# Learning a Binding Site One Substitution at a Time: A Nanobody Against a DUF3467 Protein

The target is a DUF3467 domain-containing protein from Thermoprotei, a group of archaea; the sequence shown may be one domain of it. The binder is a nanobody, a single antibody domain that reaches its target mainly through three loops, CDR1, CDR2 and CDR3. The binding outcomes below are judged from interfaces in predicted structures, so structures and outcomes alike are computed, not measured. Whether any of these designs really binds is unknown.

The target sequence: MAECKVYRNMDVKRVVAFIPEGHKHVRILVEFSDSIIVLQEATVNSILRAYINVSFHPLRKACELILTKLTERKKDYAEYQHIESDRDEDEIIKDVMAICGADSG

The starting nanobody, which is the first template: QVQLQESGGGLVQAGGSLRLSCTTSGLTSRIIGLSWFRQAPGEEREFVGAINRFVDGTDYADSVKGRFTISRDNAKNTFYLQMNSLKTEDTAVYYCAAKAPSVTNPYERILYWGQGTQVTVSS

The predicted pose of the binder on its target:
């Protein structure tokens, strides 16, 4: 289990969307105060889907997308996809709070 | 500041139709959707439906599915609730709402409400 690390807005120095030379797909670089990550397009799409689902709906409090290996590989589809779980929202929130604590308010 | 104003309410016969409008101002790109709620006398505010501002996406309460449709006109900053096959139990004050960052705490999201418009369905 990876440790939880919380980055506050002030700890995010740069966010860069780019297409590397010789590539076709967008990446997102996120520079934190102590590290840099680069996210591939499929992950960026999953982050956006989760954000939109919660922000779109007044009654939604959580959206969990789970990395799932497809049992039948179709042309033009990735072998792995993030698929929305059917877990109860309160259970999802409880699990996240147990991993990261209350994350001081 | 987000502002929402409902209009189009009124008196209608059961089985009839009515279209409500929600005129908006101050919507930023961080506001993804608009919702309709309703409140009958003596009842709690009840979710009716929601629409995504930027992509196709709607959701409806079971009690109104198939009868109510939410749409948007982004050029007019207006959202609509088309109510068909109205029933007496649809009688309520209808509210437009937006889930938006708080003015006093931008890291907190709250529902901003319009003033409401009365819909009365007579038998």
């Amino acid at each position: 289990m990876a440790e939880c690390k919380v980055y506050r807005n002030m700890d995010v120095k740069r966010v860069v969307a780019f297409i590397p030379e010789g590539h076709k797909h967008v990446r997102i670089l996120v520079e934190f105060s102590d590290s840099i990550i680069v996210l591939q397009e499929a992950t960026v799409n999953s982050i956006l889907r989760a954000y939109i689902n919660v922000s779109f709906h007044p009654l939604r409090k959580a959206c969990e997308l789970i990395l799932t290996k497809l049992t039948e590989r179709k042309k033009d589809y990735a072998e792995y996809q993030h698929i929305e779980s059917d877990r109860d929202e309160d259970e999802i929130i409880k699990d996240v709070m147990a991993i990261c604590g209350a994350d001081s308010g | 500041q987000v502002q929402l104003q409902e209009s189009g309410g009124g008196l209608v016969q059961a089985g009839g139709s009515l279209r409500l409008s929600c005129t908006t101002s101050g919507l930023t790109s961080r506001i993804i959707g608009l919702s309709w709620f309703r409140q009958a006398p003596g009842e709690e505010r009840e979710f009716v439906g929601a629409i995504n501002r930027f992509v196709d996406g709607t959701d409806y309460a079971d009690s109104v599915k198939g009868r109510f449709t939410i749409s948007r006109d982004n050029a007019k900053n207006t959202f609509y609730l088309q109510m068909n096959s109205l029933k007496t139990e649809d009688t309520a004050v209808y509210y437009c709402a937006a889930k938006a960052p708080s003015v006093t705490n931008p890291y907190e999201r709250i529902l901003y409400w319009g003033q409401g418009t009365q819909v009365t369905v007579s038998s």

Residues are numbered sequentially along each chain. The target's site combines a helical stretch, from Asn45 to Phe56, with the loop that follows it, His57 to Arg60, and Glu84 on a nearby strand. It offers greasy surface (Leu48, Ile52, Phe56, Pro58), polar groups (Asn45, Asn53) and charge (Arg49, Glu84). In the starting model, binder Ile32 lies against target Tyr51, Ser55 and Phe56, while binder Phe47, a framework residue, covers His57, Pro58 and Leu59.

1. Consider Pro101→Tyr + Thr104→Tyr + Tyr107→Gly, all in CDR3. In the template, Pro101 and Thr104 have no steady contact with the target, while Tyr107 packs against target Asn9. This variant would impair recognition of the target: true? True, recognition is predicted to be impaired, and the template stays as it was. The model does not settle on a way for the variant to dock, so there are no new contacts to read. Glycine has no side chain to lay against Asn9, which may be part of the cost, but the two added tyrosines could matter as well.

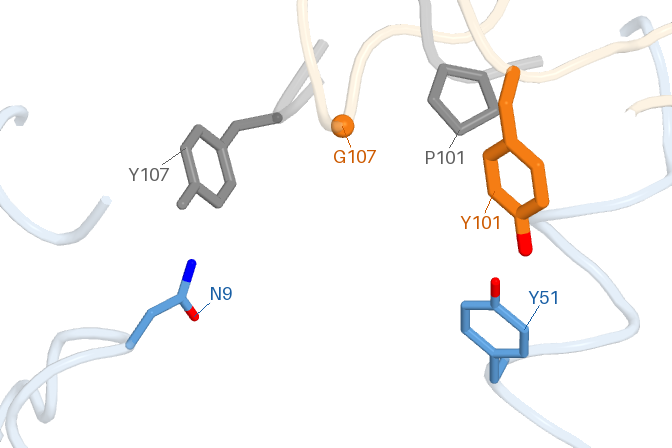
Binder substitutions Tyr107→Gly and Pro101→Tyr near target Asn9 and Tyr51, with the old side chains gray, the new ones orange and the target's residues blue. Here and below, any dashes link polar atoms that lie close in one sampled model; the text goes by what most predictions agree on, which may be fewer bonds.

2. Next comes Ile32→Lys + Leu111→Val. Ile32, in CDR1, sits on target Tyr51, Ser55 and Phe56; Leu111, in CDR3, rests on target Pro58. Does the variant sacrifice binding strength? Yes, some strength is predicted to be lost, and the template is kept. Its docked position is too uncertain to list contacts. A likely reason is that Lys32 brings a positive charge to a spot where a greasy side chain had been covering aromatic rings.

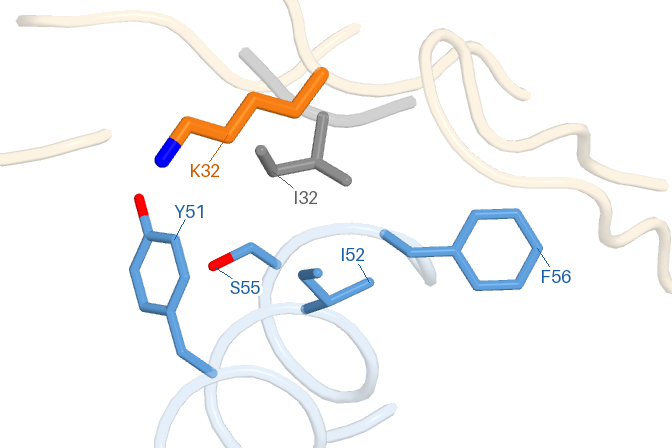
Binder Ile32→Lys, laid onto the earlier design's pose, beside target Tyr51, Ile52, Ser55 and Phe56.

3. Explain what Ile51→Leu + Leu111→Ile does to the binding of the binder. Ile51, in CDR2, only grazes target Phe56, and Leu111 again rests on target Pro58. The prediction is that the variant impairs binding, so the template does not change. Both substitutions keep a greasy side chain of the same size and alter only its branching. With no reliable pose for the variant, the contacts do not explain the result.

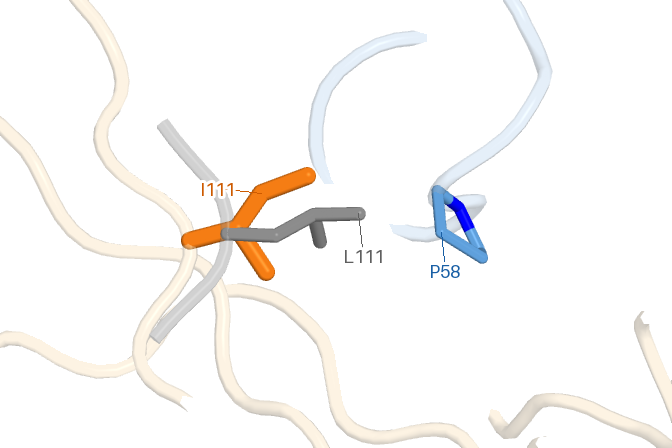
Binder Leu111→Ile, laid onto the earlier design's pose, beside target Pro58.

4. Now take Arg30→Lys + Asn52→Asp + Tyr107→Phe. Arg30 makes slight contact with target Tyr51, Asn52 packs on target Phe56, and Tyr107 lies on target Asn9. Does this variant weaken binding? Yes, by prediction it does, and the template stands. The new contacts cannot be read with any confidence. Asp52 adds a negative charge beside Phe56, a plausible cost, though the three substitutions were not tested apart.

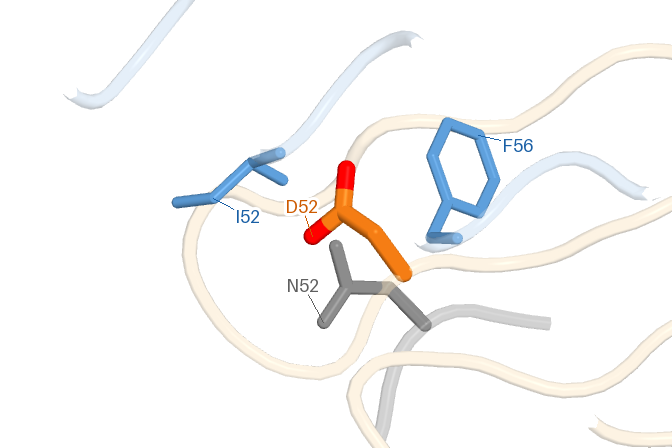
Binder Asn52→Asp near target Ile52 and Phe56.

5. How does Ile32→Val + Thr58→Ile + Arg109→Leu alter the way the binder recognises the target? Ile32 covers target Tyr51, Ser55 and Phe56; Thr58 brushes Phe56; Arg109 makes light contact with Tyr51 and Ser55. Recognition is predicted to worsen, and the template remains in place. The variant has no dependable modelled pose. Leu109 gives up arginine's charge and its capacity for hydrogen bonds, which may hurt next to polar groups, but the other two changes cannot be ruled out.

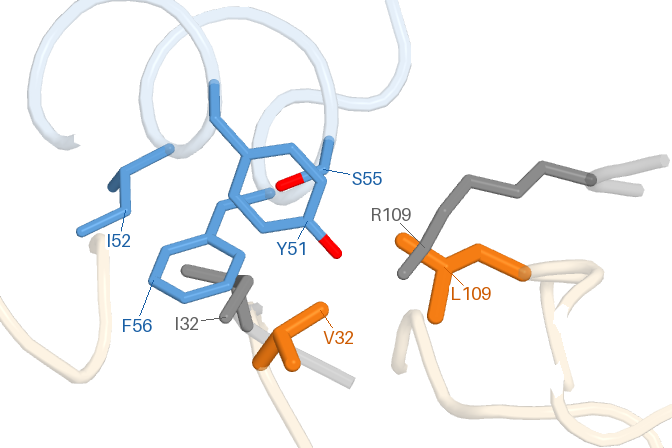
Binder Ile32→Val and Arg109→Leu near target Tyr51, Ile52, Ser55 and Phe56.

6. Try Ile32→Phe + Val55→Tyr. Ile32 has the contacts just described, while Val55, in CDR2, has no steady contact with the target. Is it true that the variant would impair recognition? Not true; recognition is predicted to improve, and this variant becomes the new template. Phe32 now packs on target Tyr51, Ile52 and Phe56, and Tyr55 reaches Leu48, Arg49 and Ile52. Binder Asn52 also gains a hydrogen bond to target Asn53, while a few contacts elsewhere are lost, including one from Lys99 to the backbone of Val54. The two rings probably help by covering more greasy surface, though they arrived together.

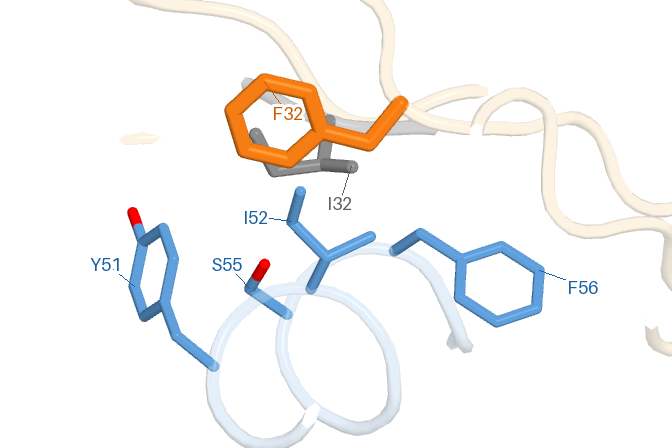
Binder Ile32→Phe near target Tyr51, Ile52, Ser55 and Phe56.

7. On this template, consider Ile51→Tyr + Phe54→His. Ile51 still only grazes target Phe56, and Phe54 packs on target Ile52. Does the variant sacrifice binding strength? Yes, a large loss is predicted, and the template is retained. No trustworthy contacts emerge for the new side chains. Histidine is more polar than phenylalanine and so probably a poorer partner for Ile52, but the bulkier Tyr51 may share the blame.

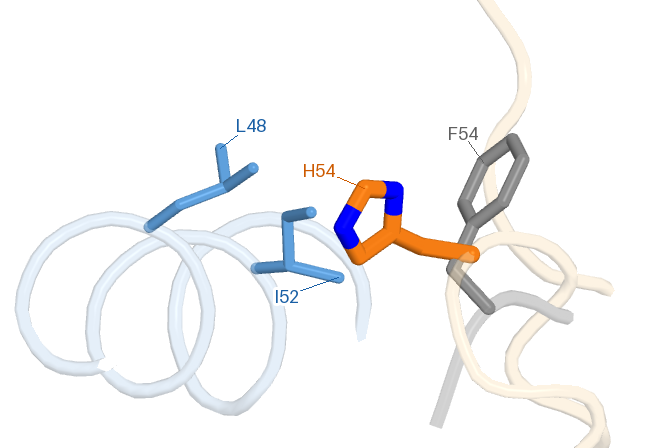
Binder Phe54→His near target Leu48 and Ile52.

8. Explain what Gly33→Lys + Asn52→Phe + Lys99→Ile does to binding. Gly33 barely meets target Phe56. Asn52 packs on Phe56 and hydrogen-bonds to target Asn53, and Lys99 lightly touches Ser55, His57 and Pro58. The variant is predicted to impair binding severely, leaving the template unchanged. How it would dock is unclear. One likely factor is that Phe52 cannot make the side-chain hydrogen bond that Asn52 offers Asn53.

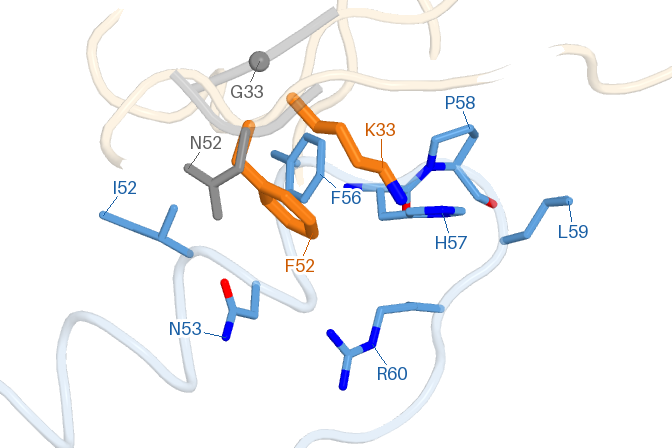
Binder Asn52→Phe and Gly33→Lys, laid onto the earlier design's pose, around target Ile52, Asn53, Phe56 and His57.

9. The following variant is Tyr55→Glu + Asp59→His. Tyr55 packs on target Leu48, Arg49 and Ile52, while Asp59 hydrogen-bonds to target His57. Does it weaken binding? Yes, and by a wide margin in the prediction; the template holds. The modelled pose is too unsure to show what replaces the old contacts. Glu55 loses the aromatic ring and sets a charge near Leu48 and Ile52, a probable penalty even with Arg49 close by.

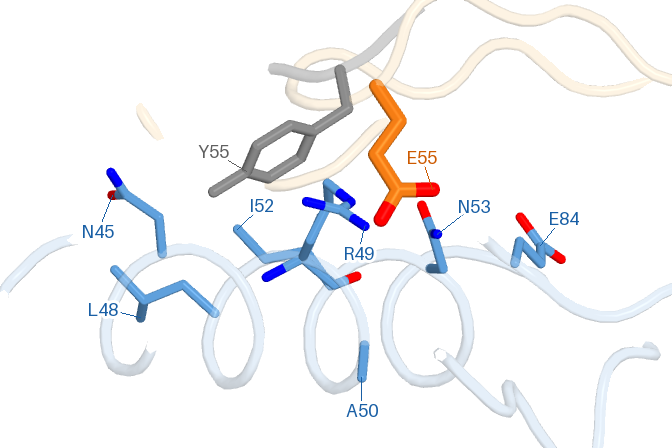
Binder Tyr55→Glu, laid onto the earlier design's pose, among target Leu48, Arg49, Ile52 and Glu84.

10. How does Asn52→Ser + Tyr55→Val alter the way the binder recognises the target? Asn52 holds target Asn53 by a hydrogen bond and packs on Phe56; Tyr55 covers Leu48, Arg49 and Ile52. Recognition is predicted to become far worse, so the template carries on. Here the contacts are readable: Ser52 still packs on Phe56 but loses the bond to Asn53, and Val55 touches only Ile52. Both new side chains are smaller, which likely explains their shorter reach.

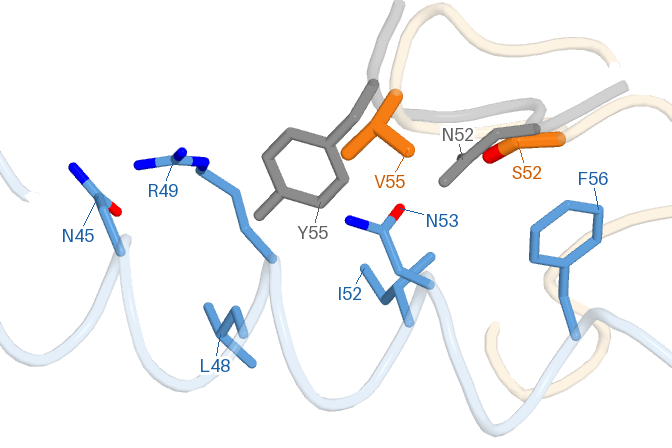
Binder Tyr55→Val and Asn52→Ser near target Leu48, Arg49, Ile52, Asn53 and Phe56.

11. Take Gly33→Met + Gly57→Asp + Ala100→Ser. Gly33 barely meets target Phe56, and neither Gly57 nor Ala100 has a steady contact. The variant would impair recognition: true? Not true; recognition is predicted to improve, and the variant becomes the template. Met33 packs on target Ile52, Asn53, Phe56 and His57. Asp57 forms a salt bridge with Arg49 and a hydrogen bond to Asn53, despite the like charge of Glu84 nearby. Ser100 only skims Phe56. Tyr55 gains a hydrogen bond to Asn45, while Phe32 no longer packs on Tyr51. The attraction between Asp57 and Arg49 is a likely contributor, alongside Met33's new packing.

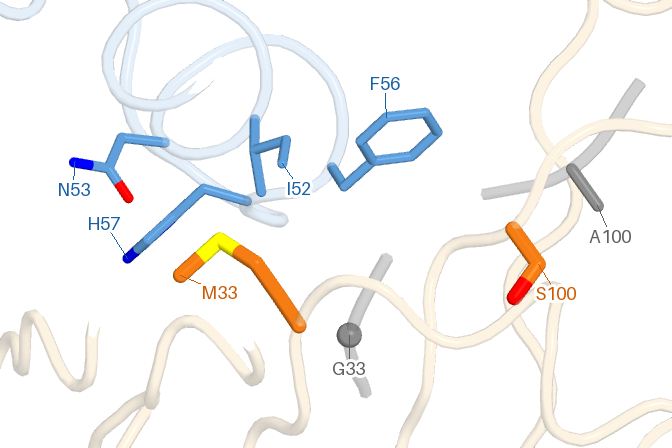
Binder Gly33→Met and Ala100→Ser near target Ile52, Asn53, Phe56 and His57.

12. Now Tyr55→Thr + Asp57→Phe. Tyr55 packs on target Leu48 and Arg49 and hydrogen-bonds to Asn45; Asp57 has its salt bridge to Arg49 and its bond to Asn53. Does the variant sacrifice binding strength? Yes, a great deal by prediction, and the template is not replaced. No firm pose is available. Thr55 lacks a ring and Phe57 lacks a charge, so each probably gives up what its position was supplying.

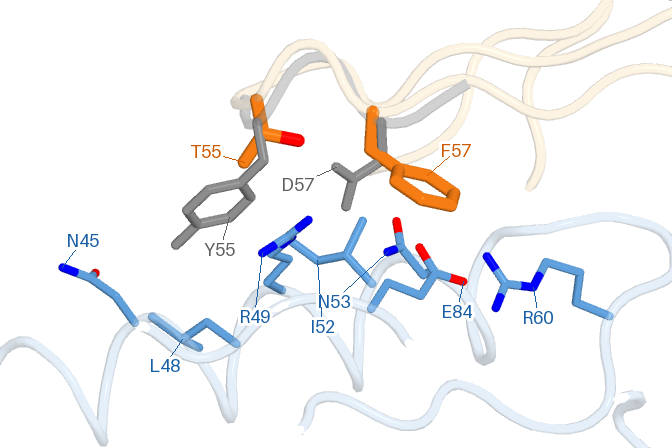
Binder Asp57→Phe and Tyr55→Thr, laid onto the earlier design's pose, among target Asn45, Leu48, Arg49, Asn53 and Glu84.

13. Explain what Phe32→Val + Phe54→Met + Lys99→Ile does to binding. Phe32 packs on target Ile52 and Phe56, Phe54 grazes Ile52, and Lys99 packs on Phe56 and hydrogen-bonds to the backbone of His57. Predicted binding is left about the same, and the template is kept. Val32 holds the same two residues, Met54 packs on Leu48 and Ile52, and Ile99 trades the hydrogen bond for packing on Phe56 and Pro58. All three new side chains are greasy, which probably suits this surface well enough to offset what is lost.

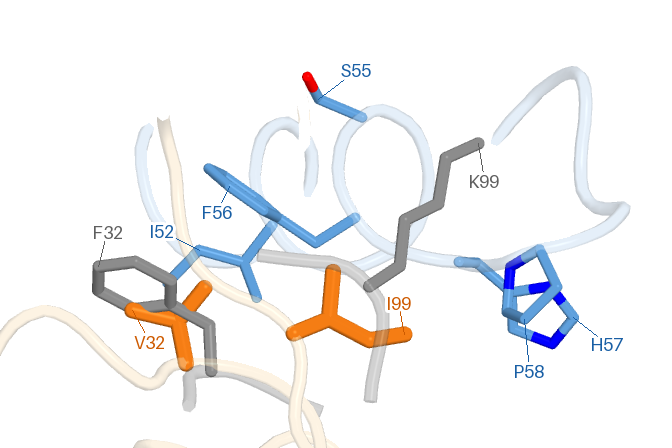
Binder Lys99→Ile and Phe32→Val near target Ile52, Phe56, His57 and Pro58.

14. Consider Phe32→Leu + Met33→Gly + Tyr55→Val. Phe32 packs on target Ile52 and Phe56; Met33 covers Ile52, Asn53, Phe56 and His57; Tyr55 lies on Leu48 and Arg49 and bonds to Asn45. Does this variant weaken binding? Yes, the predicted drop is large, and the template stays. Its pose is not clear enough to describe. Gly33 and Val55 both surrender side-chain surface, a likely cause, though the share of each is unknown.

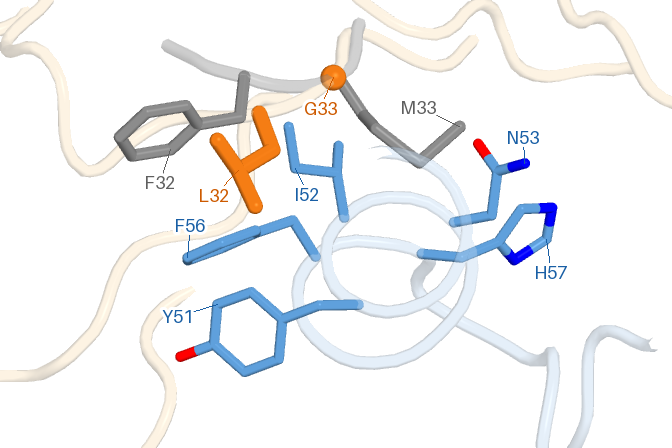
Binder Phe32→Leu and Met33→Gly, laid onto the earlier design's pose, near target Tyr51, Ile52, Asn53, Phe56 and His57.

15. How does Tyr55→Trp + Asp57→His alter recognition? Tyr55 and Asp57 begin with the contacts given above: packing on Leu48 and Arg49 with a bond to Asn45 for the first, the salt bridge to Arg49 and the bond to Asn53 for the second. Recognition is predicted to worsen greatly, and the template survives. Trp55 still packs on Leu48 and Arg49 but loses the bond to Asn45. His57 merely packs on Arg49. Losing the negative charge opposite Arg49 is the likeliest cost, though the larger ring may add to it.

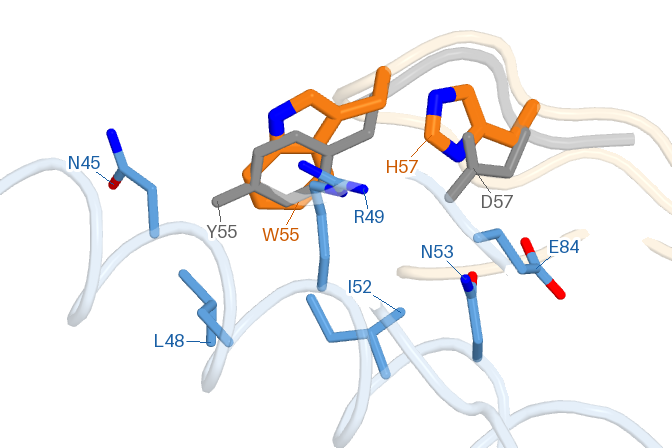
Binder Tyr55→Trp and Asp57→His near target Asn45, Leu48, Arg49, Asn53 and Glu84.

16. Finally, Thr28→Ile + Tyr55→Phe. Thr28, in CDR1, has no steady contact with the target, and Tyr55 has the packing and the hydrogen bond to Asn45 already described. Would this variant impair recognition? Not so; recognition is predicted to improve, and the variant becomes the template. Ile28 still touches nothing steadily. Phe55 packs on Asn45, Leu48 and Arg49 without the hydrogen bond. A less polar ring may simply suit Leu48 better, although any indirect effect of Ile28 cannot be separated out.

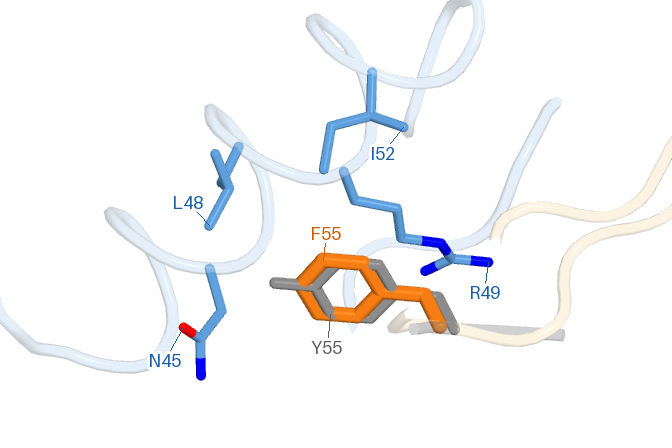
Binder Tyr55→Phe near target Asn45, Leu48, Arg49 and Ile52.

That last variant is the overall best, and it is predicted to bind far better than the starting nanobody, with moderate confidence in its modelled interface.

The final sequence: QVQLQESGGGLVQAGGSLRLSCTTSGLISRIFMLSWFRQAPGEEREFVGAINRFFDDTDYADSVKGRFTISRDNAKNTFYLQMNSLKTEDTAVYYCAAKSPSVTNPYERILYWGQGTQVTVSS

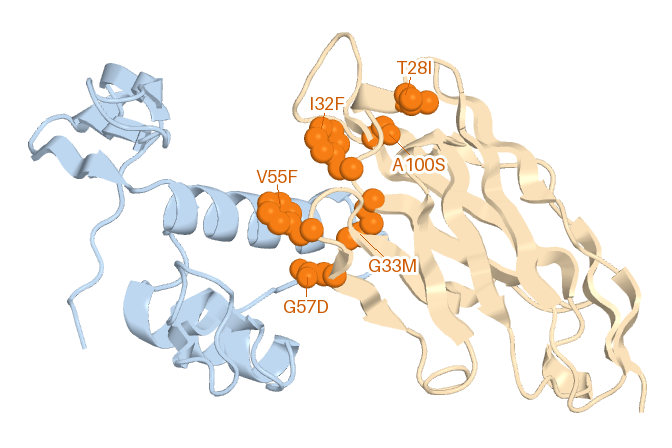
The whole final complex, with the target pale blue, the binder pale orange and the side chains that differ from the start shown as orange spheres.

What does this target want from a binder? The predictions favor a CDR2 that grips the helix. Position 55 should carry a phenylalanine or tyrosine ring over Leu48 and Arg49. Valine, threonine and glutamate all did badly there, and so did tryptophan, though always with other substitutions. Position 57 favors aspartate, whose negative charge faces Arg49; phenylalanine and histidine fared far worse, again in company. Asparagine at position 52 is best kept for its hydrogen bond to Asn53, since every variant that replaced it was predicted to be worse.

In CDR1, position 33 favors methionine, which packs around Phe56, over glycine or lysine. Position 32 wants a greasy side chain: phenylalanine serves well, and valine held steady in the later template though not in the first. Lysine there is best avoided.

Around the loop, the final model keeps Phe47 on His57, Pro58 and Leu59, and Asp59 bonded to His57. Position 99 looks more forgiving, since isoleucine replaced lysine once without a predicted loss. Overall, the predictions favor greasy or aromatic side chains over Leu48, Ile52 and Phe56, a negative charge facing Arg49, and no charge placed on the greasy patches. Because most substitutions were tested in groups, these are leanings, not rules.